Mutations in a minibinder against ribosomal protein bL17

The target is the bacterial large ribosomal subunit protein bL17: MARRQLGRTATHRKALIHNQVTDLLRHDRIVTTEAKAKEMRPVAERVITLGKRGDGLARRRAGAVLTDRDVLRRLFAEVAPRFRDRPGGYTRIVKLGPRLGDGARMAQIELVEGPAGEAIIEPAEAGDDASGGNADAAAKEDA

The starting binder has this sequence: GFDELVKRIKEELKEYSPDYPITYEEAKEIVEIVLELMPGRDFEELLIRAKAVNNVRVEEYEAAKNQ

Backbone model:
């Protein structure tokens, strides 16, 4: 039960969120805590909206969030075109329940349209190495 | 404050991409974009983002030359 107030500043938290949005657009889905998924969702959707515009200002604004140039190109060339006819709601959050060990509430955030919508994380990737803390773990709270 | 930050970012970007001279107005736009996303005044974080935005401008200039 460590001191709960995040030990990070608001600036560091925003940088973390931007990195997670980058990872979402790189992989079409990621696993994170439910709280982080909810916080990053509006940022991810704003970035996808920028990708749909495609003008120079939109590219510069998206580039301030997606500092990886390959992911930025992927946004405009691949991801945003999937959503041309959808006015919003580009992401879905799927609750995964508490993780063993610390009991953190986990979630998957994913793009609702993607490569056939099939890129689901397989249980085998979370397999042997991640199975260390099996027992127990009360869903430990927050404060 | 703000004008000094813009001038400092402009100097950093001028050295970073010397073949693509940047005007004060362009640097001001970059700083405004980055400050909207990073409300804190951590210069190190601002500069990282400013360089990323500047790379977009450089890429667009290069693409236009190849057309």
């Amino acid at each position: 039960m460590a001191r709960r107030q995040l030990g990070r500043t608001a600036t560091h938290r925003k940088a973390l969120i931007h990195n997670q949005v980058t990872d979402l657009l790189r992989h079409d889905r990621i696993v994170t805590t439910e709280a982080k998924a909810k916080e990053m969702r509006p940022v991810a959707e704003r970035v996808i909206t920028l990708g749909k515009r495609g003008d120079g200002l939109a590219r510069r604004r998206a580039g301030a969030v997606l500092t990886d140039r390959d992911v930025l190109r992927r946004l405009f060339a691949e991801v945003a075109p999937r959503f041309r006819d959808r006015p919003g709601g580009y992401t879905r959050i799927v609750k995964l329940g508490p993780r063993l060990g610390d009991g953190a509430r986990m979630a998957q955030i994913e793009l609702v349209e993607g490569p056939a919508g099939e890129a689901i994380i397989e249980p085998a990737e979370a397999g042997d190495d991640a199975s260390g803390g099996n027992a127990d773990a009360a869903a430990k709270e927050d404060a | 404050g703000f004008d000094e930050l813009v001038k400092r970012i402009k100097e950093e970007l001028k050295e970073y991409s010397p073949d693509y001279p940047i005007t004060y107005e362009e640097a001001k736009e970059i700083v405004e974009i980055v400050l909207e996303l990073m409300p804190g005044r951590d210069f190190e974080e601002l500069l990282i983002r400013a360089k990323a935005v500047n790379n977009v401008r450089v890429e667009e200039y290069e693409a236009a030359k190849n057309q």

All structures here are predicted, and the changes in binding are computed from them rather than measured.

The first mutant carries E36W, in the binder's second helix, and is expected to be a weaker binder than the starting design. E36 forms a salt bridge with target R61. Tryptophan removes the negative charge and adds a bulky ring, either of which could be responsible. The mutant cannot be placed reliably on the target, so its own contacts are unknown. The starting design remains the parent sequence, on which further mutants are built.

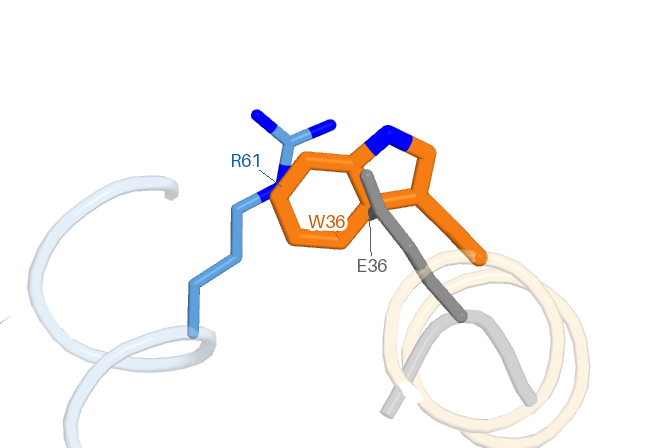
E36W beside target R61, with the old side chain in gray, the new one in orange and the target's residues in blue. Here and below, any dashes link polar atoms that lie close in one sampled model; the text follows the consensus of the predictions, so the two can differ.

I33D, also in the second helix, is predicted to impair binding. I33 rests against target R60 and R61. An aspartate might seem a natural partner for them, but arginine also has a hydrocarbon stem, and covering those stems is probably the isoleucine's job. No dependable complex emerges with the short, charged replacement.

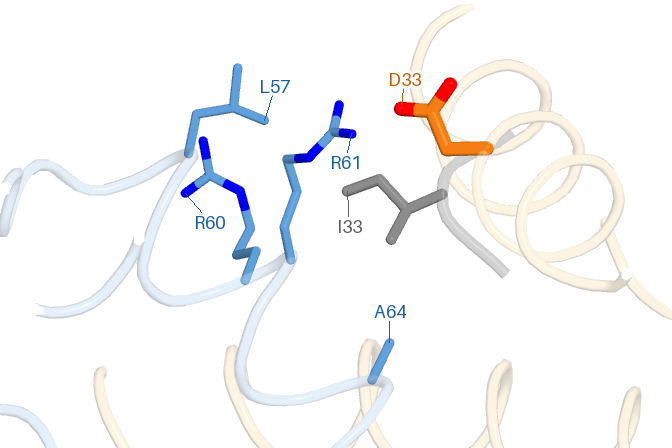
I33D overlaid on the parent sequence's pose, with target L57, R60, R61 and A64.

In the third helix, E60K gives what is expected to be a weaker binder. The binder's E60 pairs with the target's R60, and lysine would turn that attraction into a meeting of like charges. Repulsion is the likely cause, although the mutant's position is too uncertain to show it.

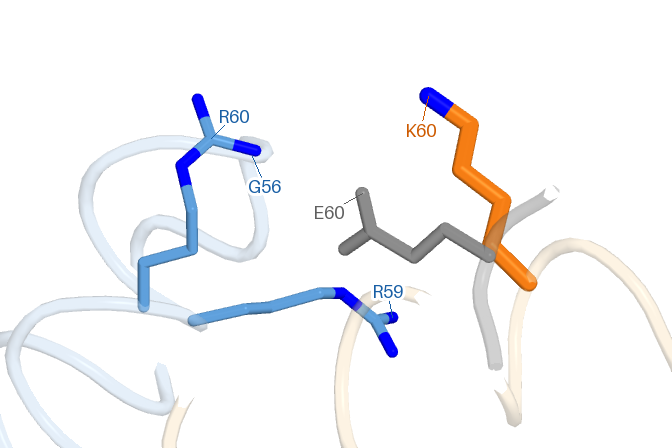
E60K with target G56, R59 and R60.

The mutation A52E is predicted to impair binding. A52, in the third helix, lies against T67 in a target loop. Alanine fits where two surfaces approach closely, whereas glutamate needs room and either water or a partner for its charge. Crowding is plausible, but there is no trustworthy bound structure to check.

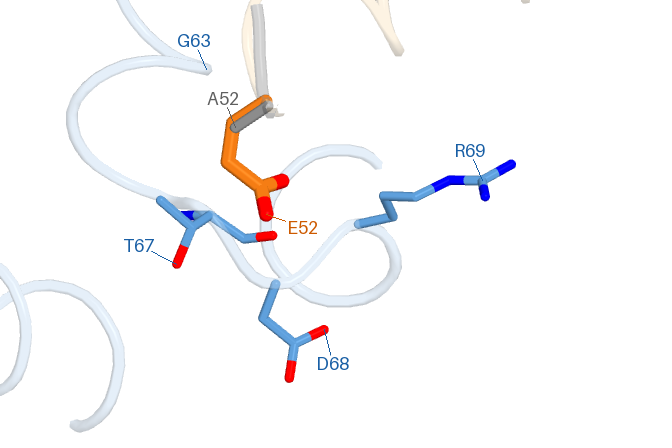
A52E overlaid on the parent sequence's pose, with target G63, T67, D68 and R69.

The next mutant combines E29D, E36D, G40Q and D42S, and is expected to be a weaker binder. In the parent sequence, second-helix residues E29 and E36 form salt bridges with target R60 and R61 respectively, while loop residues G40 and D42 only graze target T11. Aspartate keeps the charge but may fall short of the arginines, and replacing glycine may strain the loop. With the mutations made together and the binding mode unresolved, these explanations cannot be separated.

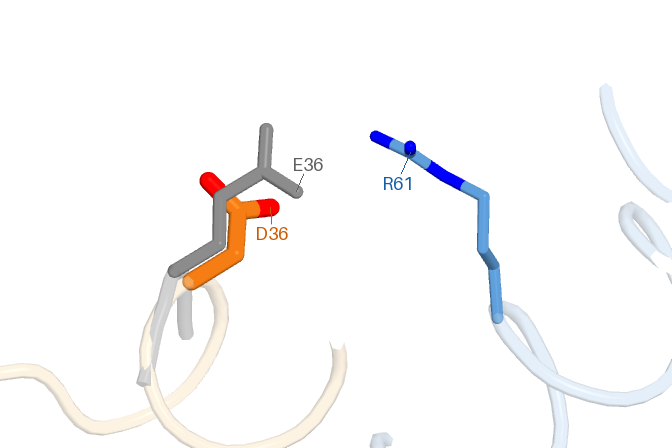
E36D overlaid on the parent sequence's pose, with target R61.

I33V is predicted to impair binding. Valine keeps the branched, nonpolar character of isoleucine and is just one carbon smaller, yet the mutant finds no convincing placement. Taken with I33D, this suggests that the surface formed by target R60 and R61 needs enough nonpolar bulk to cover it.

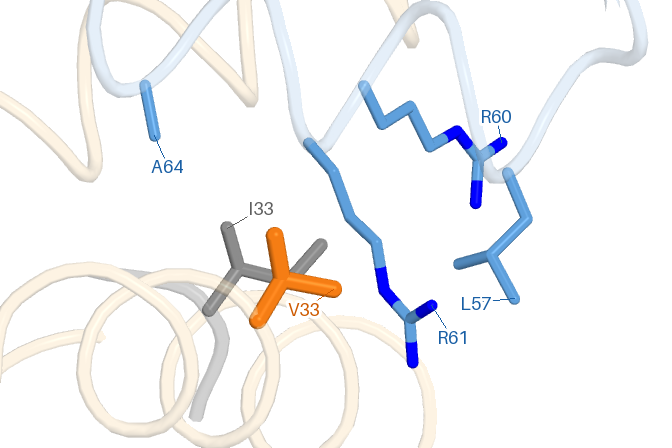
I33V with target L57, R60, R61 and A64.

With V56L, in the third helix, the design is expected to be a weaker binder. V56 nestles against target R59 and R60. Leucine is also hydrophobic, but it is longer and branches farther from the backbone, so it may fit this space poorly. Where it would actually sit remains unclear.

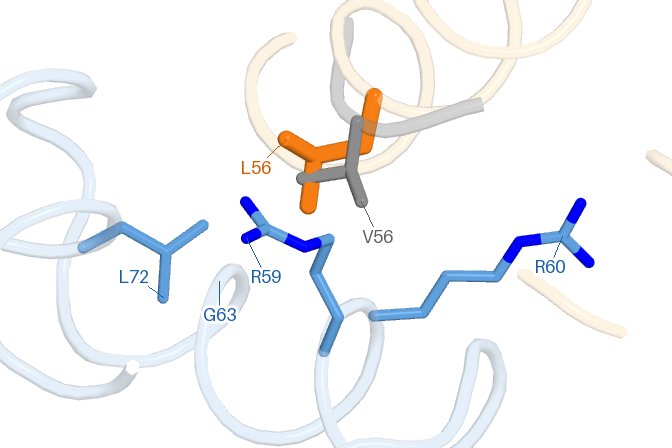
V56L with target R59, R60, G63 and L72.

K10A is predicted to leave binding essentially unchanged. This position is in the binder's first helix, and neither lysine nor alanine makes a lasting contact with the target, which probably explains the tolerance. The mutation is not carried forward.

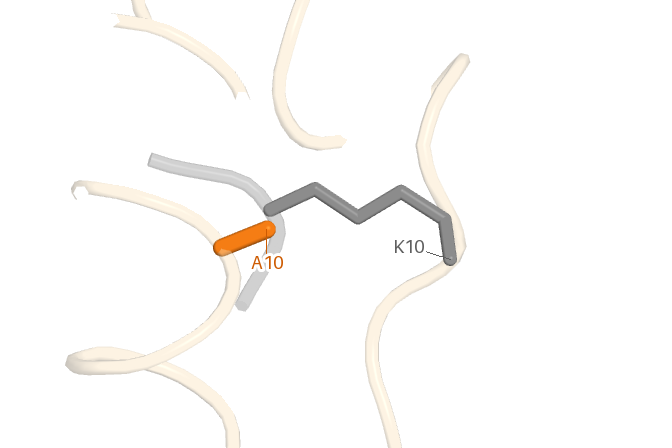
K10A, with no target residue near enough to be drawn.

E59L, in the third helix, yields an expected weaker binder. The binder's E59 forms salt bridges with target R69 and R73. Leucine is of broadly similar size but cannot pair with their charged ends, and the mutant has no well-defined position on the target. The charge therefore seems to matter here.

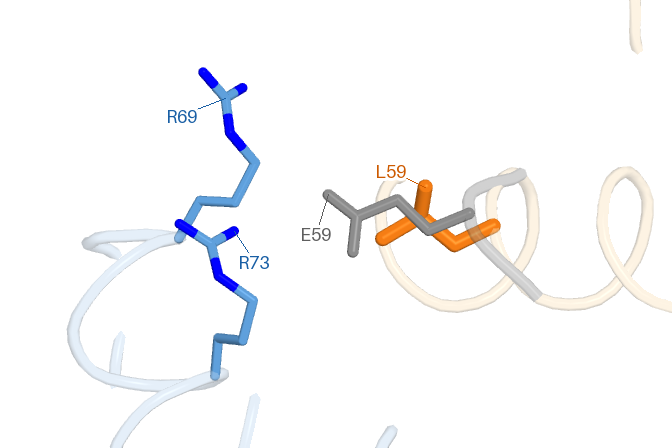
E59L with target R69 and R73.

At the same position, E59K is predicted to impair binding. Lysine would bring a positive charge toward target R69 and R73, and again the complex is uncertain. Since neutral leucine also fares poorly, losing the acid may be explanation enough without any added repulsion.

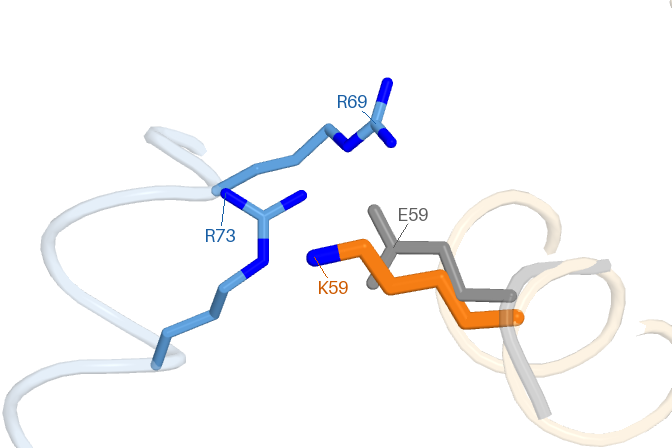
E59K overlaid on the parent sequence's pose, with target R69 and R73.

Together, L37D, R49F, R57F and E60D are expected to make a weaker binder. In the parent sequence, L37 in the second helix covers target A64 and V65. In the third helix, R49 leans on target T67, R57 has no consistent partner and E60 pairs with target R60. Putting a charge against nonpolar A64 and V65 looks costly, but the mutant's contacts cannot be read reliably, and no single mutation can be blamed.

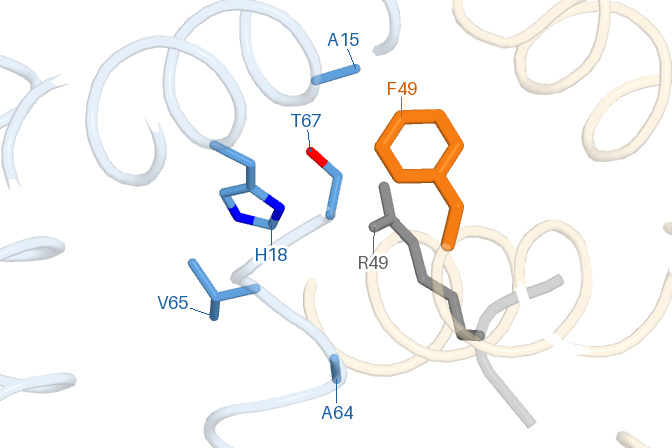
R49F with target A15, H18, A64, V65 and T67.

On its own, E60D is predicted to improve binding. The binder's D60 keeps the salt bridge to target R60, and also lies against target R59 and pairs with its charge. Elsewhere, binder E59 gains a salt bridge to target R59, and binder R49 gains a hydrogen bond to the backbone of target A64. The shorter acid may let the third helix settle more favorably. Its benefit was presumably masked by the other mutations in the previous mutant, which shows the risk of judging a mutation by its company. The E60D mutant becomes the parent sequence.

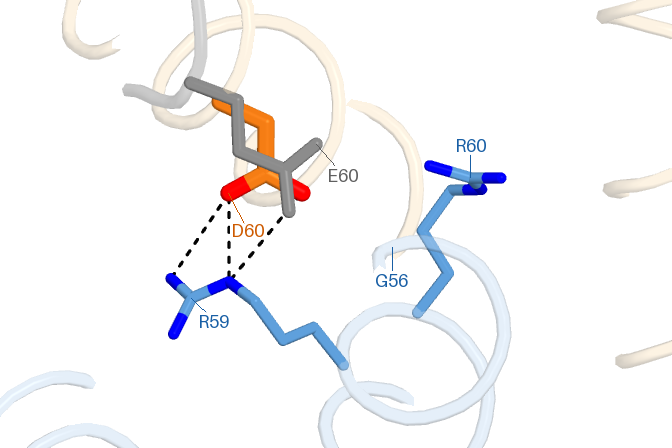
E60D with target G56, R59 and R60.

Adding L37F, M38Q, R49K and R57Y to this parent sequence is predicted to impair binding. F37 retains the leucine's contact with target A64 and V65 and reaches target R46 and R61, but leaves target H18. K49 still hydrogen bonds to H18, yet loses the arginine's packing against target H18 and T67 and its bond to the A64 backbone. Q38, in the binder's loop, and Y57 make fuller contact with target T11 and R60 respectively, while binder E36 and D42 gain salt bridges to target R46 and R8. The losses around H18 and A64 may outweigh these gains, though the contacts alone do not settle it.

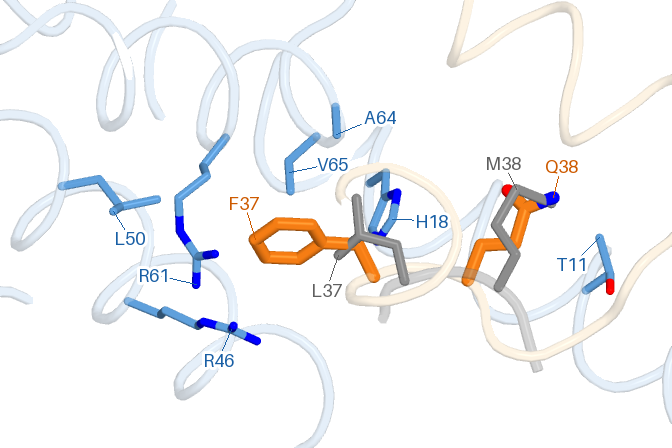
L37F and M38Q with target T11, H18, R46, L50, R61, A64 and V65.

A mutant with E29Q, E36G, E45L and R49K is expected to be a much weaker binder. It removes the charges through which E29 and E36 pair with target R60 and R61, and glycine may also loosen the second helix. In the third helix, it replaces E45, which touches target T11, and R49, which engages target H18, A64 and T67. No reliable bound arrangement is found. The missing acids are reasonable suspects, but their share of the effect is unknown.

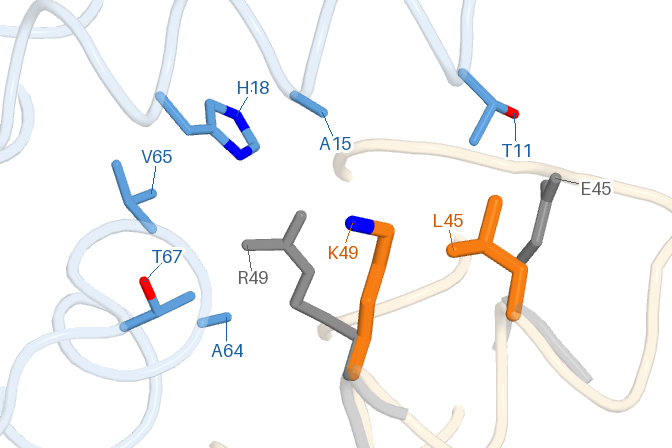
R49K and E45L overlaid on the parent sequence's pose, with target T11, A15, H18, A64, V65 and T67.

The combination of I22V, G40D, R41I and E59D is predicted to improve binding greatly. Among the binder's loop residues, V22 makes no persistent contact and D40 only brushes target T11, just like the residues they replace. I41, however, settles against T11, where R41 had no steady partner. In the third helix, D59 bridges target R69 and R73, whereas E59 in the parent sequence bridges target R59 and R69. Binder M38 also gains packing against target K14 and H18, as does binder E29 against target R60.

A better-seated loop, a shorter acid and a more negative binder facing a basic surface could all contribute. None of these mutations is tested alone, so the credit belongs to the set. All four are carried into the new parent sequence.

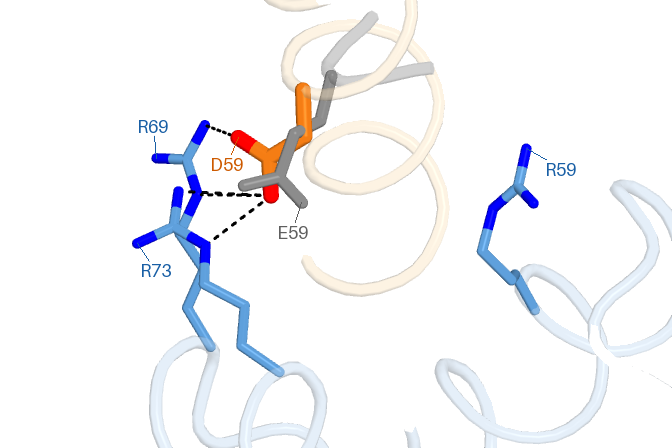
E59D with target R59, R69 and R73.

In this background, I33D is expected to give a much weaker binder. D33 forms a salt bridge with target R60, but the isoleucine's packing against target R60 and R61 is gone. Binder E29 and V56 also lose their packing against R60, although binder V53 picks up target G63. In line with the earlier mutants at position 33, a charge pair appears to be a poor exchange for a well-fitted nonpolar side chain. The parent sequence keeps I33.

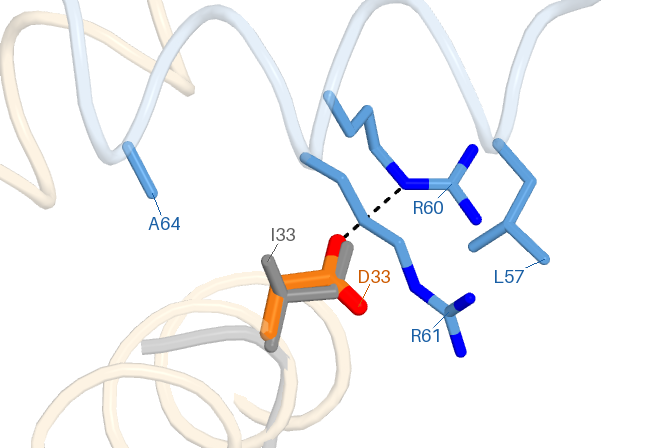
I33D with target L57, R60, R61 and A64.

The best design overall carries I22V, G40D, R41I, E59D and E60D. Its interface is predicted with confidence, and it is expected to be a much stronger binder than the starting design. Its sequence is: GFDELVKRIKEELKEYSPDYPVTYEEAKEIVEIVLELMPDIDFEELLIRAKAVNNVRVDDYEAAKNQ

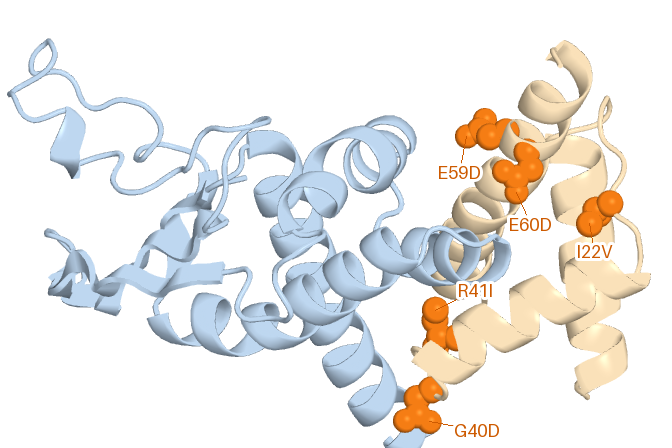
The final complex, with the target in pale blue, the binder in pale orange and the side chains that differ from the start as orange spheres.

Against this arginine-rich, mostly helical face of bL17, the predictions favor acids arranged around a closely fitted nonpolar center. In the best design, binder E29 and E36 pair with target R60 and R61, binder D59 with target R69 and R73, binder D60 with target R59, and binder D42 with target R8. Length appears to matter as well as charge. Aspartate is favored over glutamate at binder position 60, while the case for aspartate over glutamate at 59, and the reverse at 29 and 36, rests on combined mutations.

In the center, the predictions favor I33 and V56 against the target's arginines and a small A52 against target T67. Binder L37 and V53 cover the area around target A64, M38 and I41 supply nonpolar loop contacts around target T11, and R49 hydrogen bonds to target H18 and the A64 backbone, though none of these is tested singly. The changes to avoid are removing or reversing the acidic charges, putting a charge into the nonpolar center, and resizing its side chains, where even one carbon less at position 33 or one more at 56 is predicted to impair binding.